Mutating a two-helix minibinder against a cyanobacterial response regulator

The target, a two-component response regulator from Leptolyngbya sp. NIES-2104, or possibly one domain of it: MQKHEGQIWVESCLGEGSTFYVTDRAEGDSMTQSKRILIIDDEDDIRAVVQVSLEEFGGWQTIPAASGIEGLAIARSEVPDAILLDVSMPDFDGYQVFEALQQNARTQAIPVIFLTAKVLPSDRQQFASLQIAGVITKPFDPTLIWQEVGLILGWTT

The starting minibinder, 64 residues long: QRNREARKALKRFLKVLQKIWRNYLRRKEEAGDDDEDEEEAWNEFRKAFREAIKEFRREKKLLQ

Folding the sequences together gives this model.
């Protein structure tokens, strides 16, 4: 039987967000301007883990949000290059946040990665019907999550 | 000089994170199906990681 849950399928967003990522370091690498990632997760410690890992190992910038409402406001004003979204927040279902992102012209093209503890069969079926870039399960290895994000988004080689 | 020291600080941070992660995995395995032990392992992981980030940020600030 084919193993389904280890598959970070790149097929959903691979060709979309990578053209300006790593091409040249001319003039102090300003042409490779760091990507900005919005992280929407209500757990302060987990949000900090992701931020530091993506910034220090991935070389990206991060923008934190502690709630879905805050995350949506930031997504609209900052238009980040990607969003990591916790789909298990108790007060605001991450699926509702994703739906709101898709309904707004400013944010509908932003690739979204779900960060979640829930990978039940029903979650997988729901994920398959959504146009998300990928899924990362909690807990994750803090030294490797930047590589997983880069692979999902096509940002690193 | 500063770039070299920053890389050393990052390498130390990486090693600390690897140790924290491996310790969490060990404690989670030792907990088995015991919810209280598993929750304790998770809480200690988060606490250890918070302290490691705090120390790393302190080291980076001193290099400015």
């Amino acid at each position: 039987m084919q193993k389904h849950e280890g598959q970070i399928w790149v097929e959903s967003c691979l060709g979309e967000g990578s053209t300006f990522y790593v091409t040249d370091r001319a003039e102090g690498d300003s042409m490779t301007q760091s990507k900005r990632i919005l992280i929407i997760d209500d757990e302060d410690d987990i949000r900090a883990v992701v931020q530091v890992s993506l910034e220090e190992f991935g070389g990206w910038q991060t923008i934190p949000a502690a709630s879905g409402i805050e995350g949506l406001a930031i997504a609209r004003s900052e238009v980040p290059d990607a969003i990591l979204l916790d789909v298990s927040m108790p007060d605001f279902d991450g699926y509702q946040v994703f739906e709101a992102l898709q309904q707004n012209a400013r944010t509908q093209a932003i690739p979204v990665i779900f960060l979640t503890a829930k990978v039940l069969p029903s979650d997988r079926q729901q994920f398959a019907s959504l146009q998300i870039a990928g899924v990362i399960t909690k807990p994750f290895d803090p030294t490797l999550i930047w590589q997983e994000v880069g692979l999902i988004l096509g940002w690193t080689t | 000089q500063r770039n070299r020291e920053a890389r050393k600080a990052l390498k130390r941070f990486l090693k600390v994170l690897q140790k924290i992660w491996r310790n969490y995995l060990r404690r989670k395995e030792e907990a088995g199906d015991d919810d209280e032990d598993e929750e304790e392992a998770w809480n200690e992981f988060r606490k250890a990681f918070r302290e490691a980030i705090k120390e790393f940020r302190r080291e980076k600030k001193l290099l400015q």

The site combines a helical surface of the target, where nonpolar I46, A48, V49, V52 and F57 lie between acidic D45 and E56, with a loop running from P139 to T143. The binder's first helix lies mainly against F57 and the loop, and its second mainly along the helical surface. All structures and binding effects described here come from computation, and none is measured. Each variant mutates the best design so far, called the template, and is compared with it.

1. L17→K/R46→H/F56→R is predicted to impair binding severely. In the template, binder L17 sits against target F57, P142 and T143, R46 forms a salt bridge with target D45, and F56 rests on target E56. The variant cannot be placed reliably. Charging two nonpolar positions and weakening an ion pair could each contribute, and the starting design remains the template.

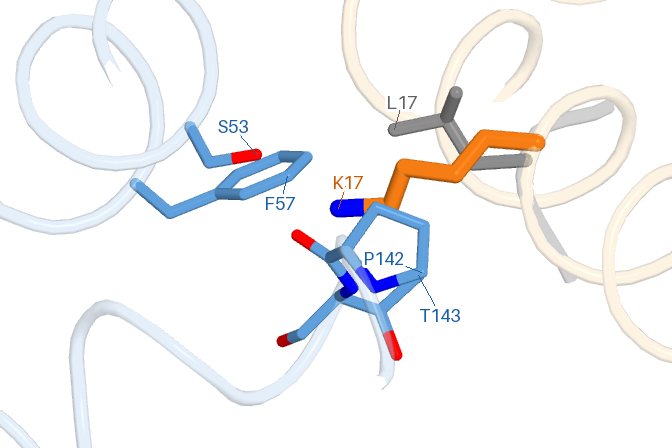
L17→K on the template's pose near target F57, P142 and T143, with the old side chain gray, the new one orange and target residues blue. Throughout, dashed lines are the polar contacts of just the one model drawn; the text goes by what most predictions agree on, which may be fewer bonds.

2. F56→Y leaves predicted affinity about the same. This second-helix ring keeps its contact with target E56, adds a hydrogen bond to it and also touches target V52. The hydrogen bond may merely replace those both groups make with water. The mutation is not kept.

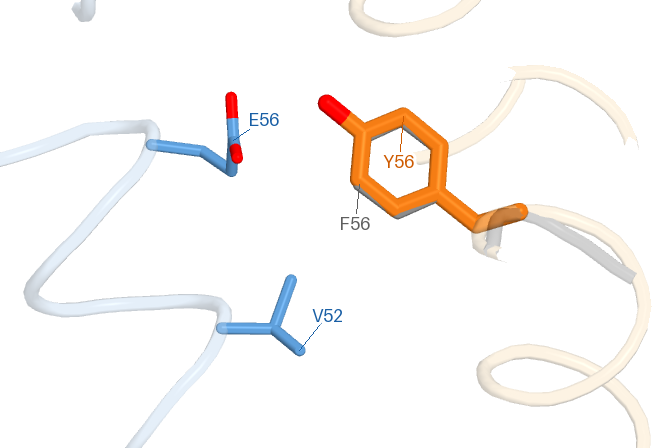
F56→Y beside target V52 and E56, with the old binder laid onto the new pose.

3. With Y24→R/R46→Y/F49→N/K60→R, predicted affinity falls steeply, and no dependable pose emerges. The mutations remove the binder's aromatic rings from target P139 (Y24) and from target V49 and P142 (F49), along with the charge that R46 offers target D45. K60→R preserves the charge facing target E56. With so much altered, no single cause can be assigned.

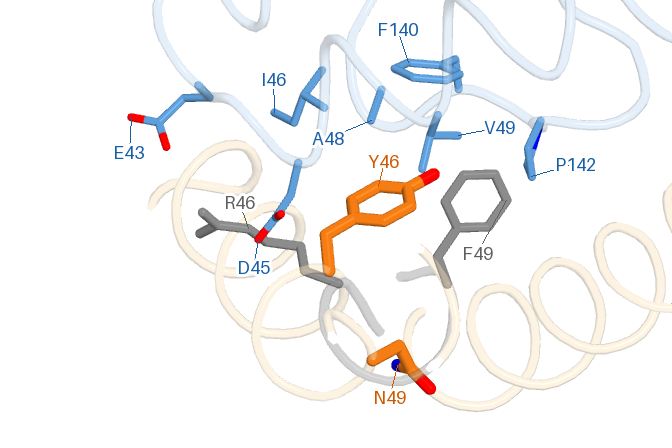
R46→Y and F49→N among target D45, I46, V49 and P142.

4. Y24→L is expected to hurt binding. The tyrosine, on the first helix, lies against target P139, whereas the leucine variant has an uncertain pose. Aromatic faces stack well on proline rings, so hydrophobicity alone is probably insufficient here.

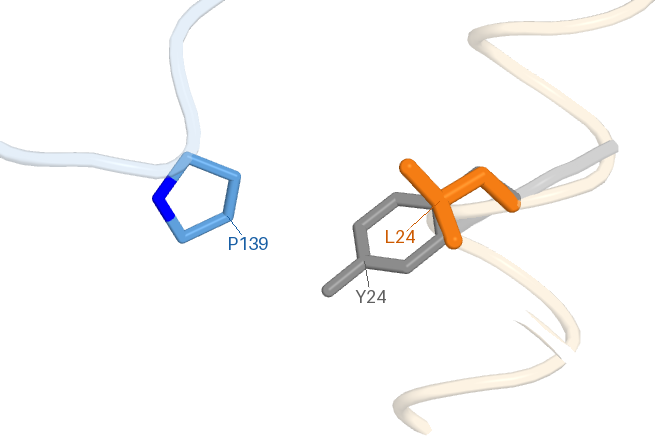
Y24→L next to target P139, shown on the template's pose.

5. F13→Y/Y24→L/R50→E is predicted to impair binding greatly, leaving no trustworthy model of the complex. Binder F13 brings a new hydroxyl toward nonpolar target V52 and F57, and R50 exchanges its salt bridge to target D45 for a like charge. The loss exceeds that of Y24→L alone, which suggests that one or both added mutations do harm.

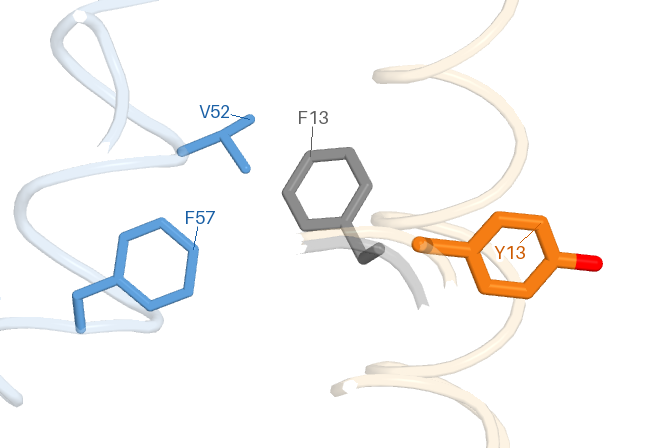
F13→Y near target V52 and F57, shown on the template's pose.

6. I53→R makes little difference to predicted affinity. The isoleucine covers target A48, V49 and V52, but the arginine touches only V52. Binder F49 shifts from target P142 toward A48 and V52, Q18 settles against target T143, and Y24 and W42 leave target P139. Gains and losses seem to cancel, and the template is unchanged.

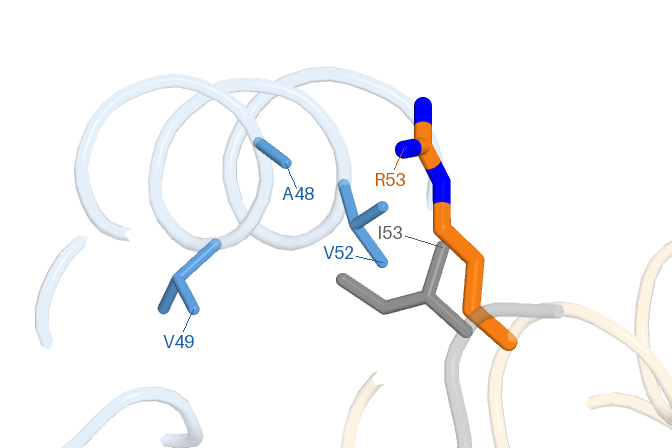
I53→R facing target A48, V49 and V52.

7. Predicted affinity falls sharply for Q18→H/R46→K/K60→Y. Binder Q18 only grazes target T143, while R46 and K60 pair with target D45 and E56. Lysine retains the charge at 46 with less reach and fewer hydrogen-bond donors, and tyrosine removes the charge at 60. Disturbing both ion pairs is a plausible cause, but the pose is too uncertain to confirm it.

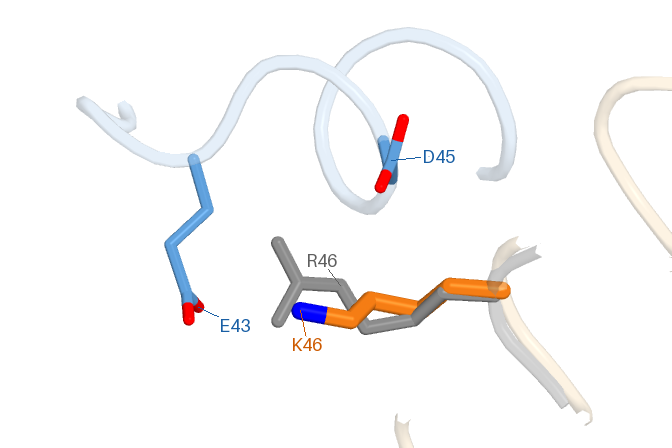
R46→K near target E43 and D45, shown on the template's pose.

8. F45→Y is predicted to improve binding greatly. The phenylalanine, on the second helix, has no lasting contact with the target. The tyrosine lies against target P139 and hydrogen bonds to the backbone of target F140. Binder W42 also reaches target K138, and R46 and F49 reach target I46, although R46 gives up its salt bridge to D45. The hydroxyl is the only addition, and it probably anchors the ring to the loop. This variant becomes the template.

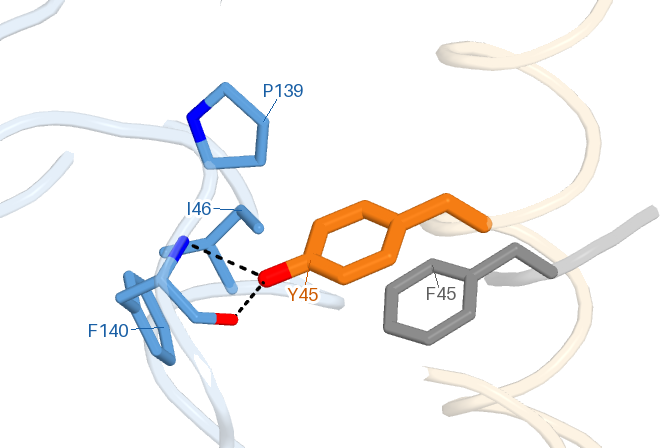
F45→Y with target I46, P139 and F140.

9. I53→N/F56→L/R57→Y/K60→R is expected to hurt badly. All four sites lie late in the second helix. Binder I53 and F56 cover the target from A48 to E56, R57 brushes target V52, and K60 pairs with target E56. No reliable pose results. Thinner nonpolar cover may be responsible, though variant 6 shows that isoleucine itself is replaceable at 53.

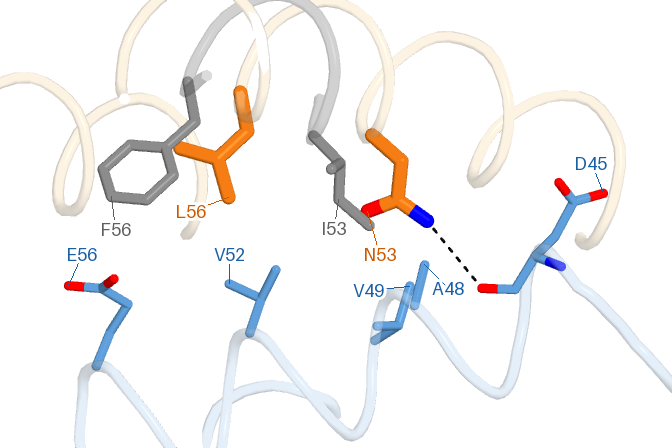
I53→N and F56→L opposite target A48, V49, V52 and E56.

10. For N3→M/R4→M/L17→G, predicted affinity falls a long way, and the binder's placement becomes doubtful. Binder N3 and R4 make no steady contact with the target, whereas L17 touches target F57, P142 and T143. Loss of that side chain is the likeliest explanation.

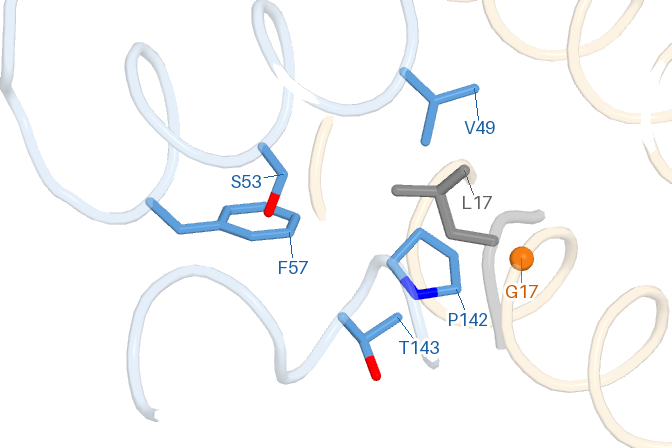
L17→G near target F57, P142 and T143.

11. L17→G alone is also predicted to impair binding severely, again without a credible pose. The methionines are therefore unnecessary for the preceding loss. Glycine removes the packing against target F57, P142 and T143 and tends to loosen a helix, and this template apparently cannot compensate.

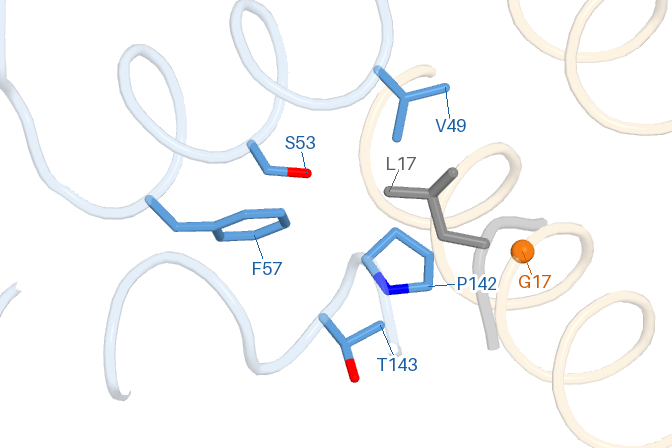
The single mutation L17→G, with target V49, F57, P142 and T143.

12. Predicted affinity rises with Q1→S/K11→M/Y24→W/F49→V. Binder positions 1 and 11 stay clear of the target, and W24 presents a broader ring to target P139. The smaller binder V49 lets go of target I46 and P142, keeps contact with target V49 and gains D45. Binder R46 moves from target I46 to E43 and D45, restoring its salt bridge with D45. Either interface mutation could account for the gain, and all four pass into the new template.

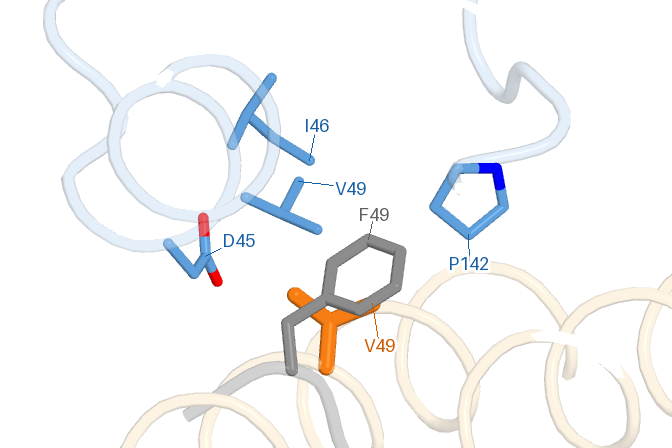
F49→V among target D45, I46, V49 and P142.

13. V49→A is expected to hurt considerably. The binder's valine contacts target D45 and V49, but alanine scarcely reaches target V49. Binder R46 also loses its contacts with target E43 and D45, including the D45 salt bridge. Position 49 seems to need at least the bulk of valine to seat this stretch of helix.

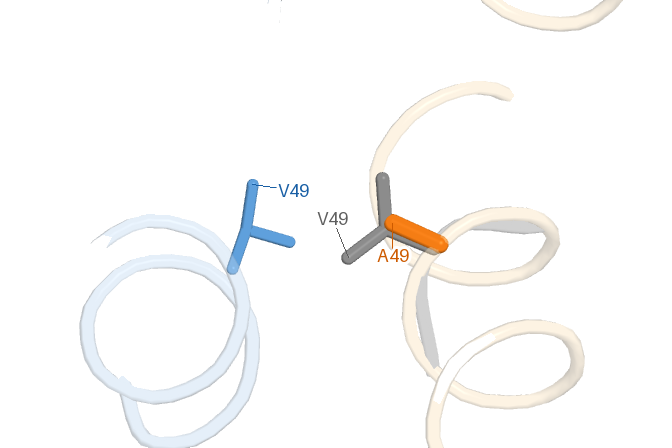
V49→A opposite target V49, with the old binder laid onto the new pose.

14. R46→W is predicted to impair binding strongly. The arginine makes salt bridges with target E43 and D45. Tryptophan spreads over target D45, I46, V49, P139 and F140 but makes neither bridge, while binder W42 loses target I46 and binder I53 loses target V52. Wider contact apparently cannot repay the missing charge and the displaced neighbors.

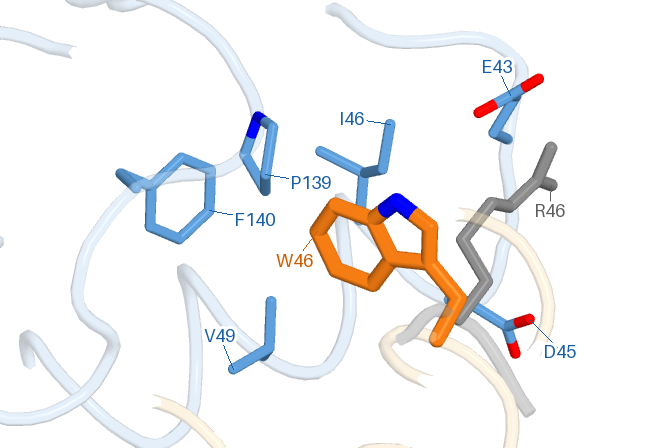
R46→W surrounded by target E43, D45, I46, V49, P139 and F140.

15. K15→R/E38→L/E40→K has no clear effect on predicted affinity. None of these binder positions holds a steady target contact before or after, which may explain why even a charge reversal is tolerated. The mutations are not carried forward.

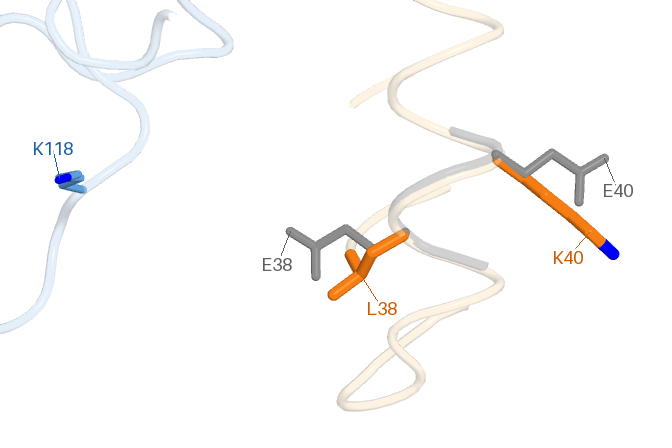
E38→L and E40→K, with target K118.

16. With Y45→E, predicted affinity falls drastically and the pose is unresolved. Glutamate has no ring to lay on target P139 and is probably too short to reproduce the hydrogen bond to the target F140 backbone. It also adds negative charge near an acidic surface. Together with variant 8, this suggests that both ring and hydroxyl matter.

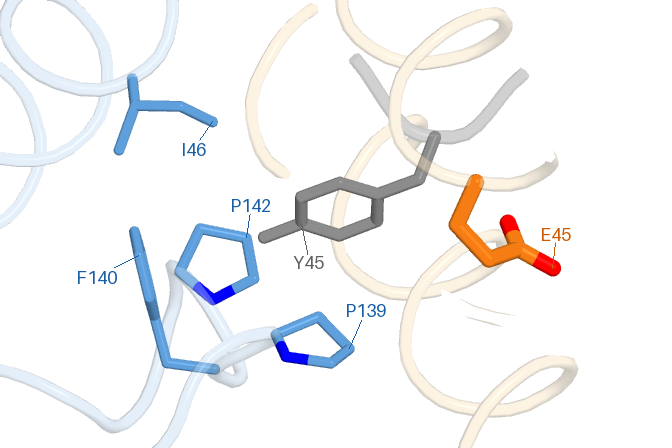
Y45→E near target I46, P139, F140 and P142.

17. R7→A/L17→G/W42→Y is expected to help. Binder position 7 stays out of contact. Y42 keeps the tryptophan's contact with target P139, releases I46 and K138, and gains a hydrogen bond to target E43. G17 only skims target P142 and T143, and binder W21 loses its contact with P142 and its hydrogen bond to target D141. The E43 bond may contribute to the gain, but no variant isolates it. The contacts do not explain why glycine, so costly in variant 11, is tolerated in this setting. All three mutations enter the template.

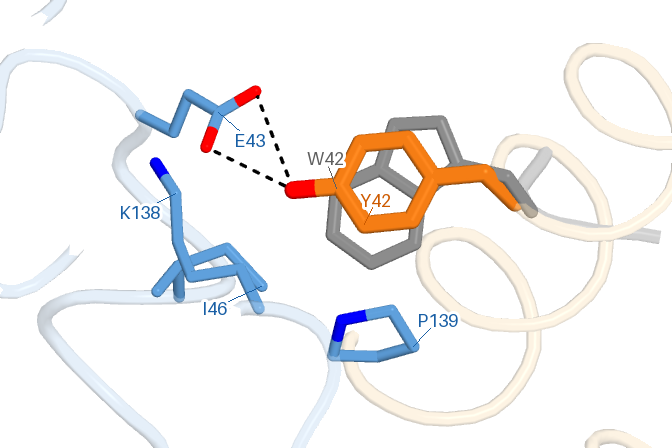
W42→Y with target E43, I46, K138 and P139.

18. K8→Q leaves predicted affinity essentially unchanged. Neither side chain at this first-helix position engages the target steadily, so there is little interaction to gain or lose. The template stands.

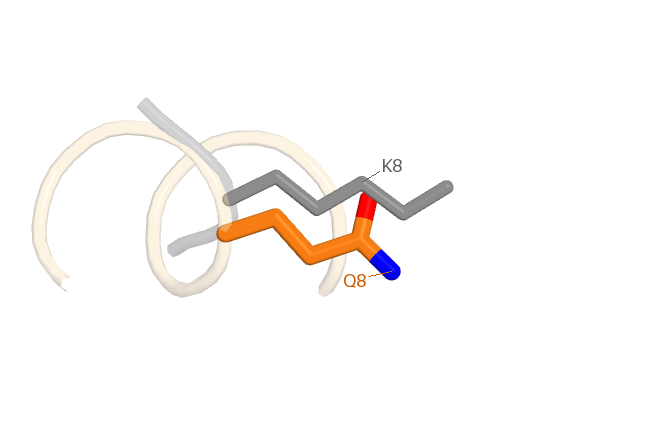
K8→Q, with no target residue close enough to be drawn.

The best design overall is variant 17, which carries Q1→S/R7→A/K11→M/L17→G/Y24→W/W42→Y/F45→Y/F49→V. Its interface is modelled with confidence, and its predicted affinity is far above that of the starting design.

Its sequence is: SRNREAAKALMRFLKVGQKIWRNWLRRKEEAGDDDEDEEEAYNEYRKAVREAIKEFRREKKLLQ

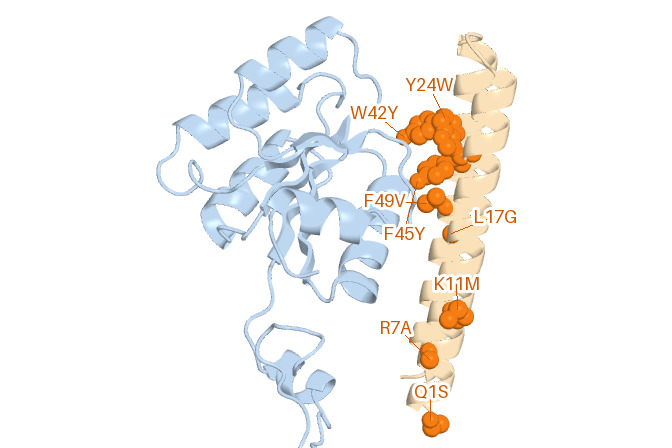
The whole final complex, with the target pale blue, the binder pale orange and the side chains that differ from the start as orange spheres.

For this target, the predictions favor aromatic rings gathered around target P139, supplied by binder W21, W24, Y42 and Y45. The clearest preference is for tyrosine at 45, which also bonds to the target F140 backbone. Along the target's helical surface, they favor nonpolar cover from binder L10, F13, L14, V49, I53 and F56, although L10 and L14 are untested and arginine at 53 and tyrosine at 56 are tolerated. The best design meets the acidic edges with positive charges: binder R46 at target E43 and D45, R50 at D45, and K60 at E56. Of these three, only R46 is tested on its own.

The predictions disfavor leucine at binder position 24, glutamate at 45, tryptophan at 46 and alanine at 49. Glycine at 17 is heavily penalized alone and accepted only alongside other mutations, so it should be reassessed in any new template.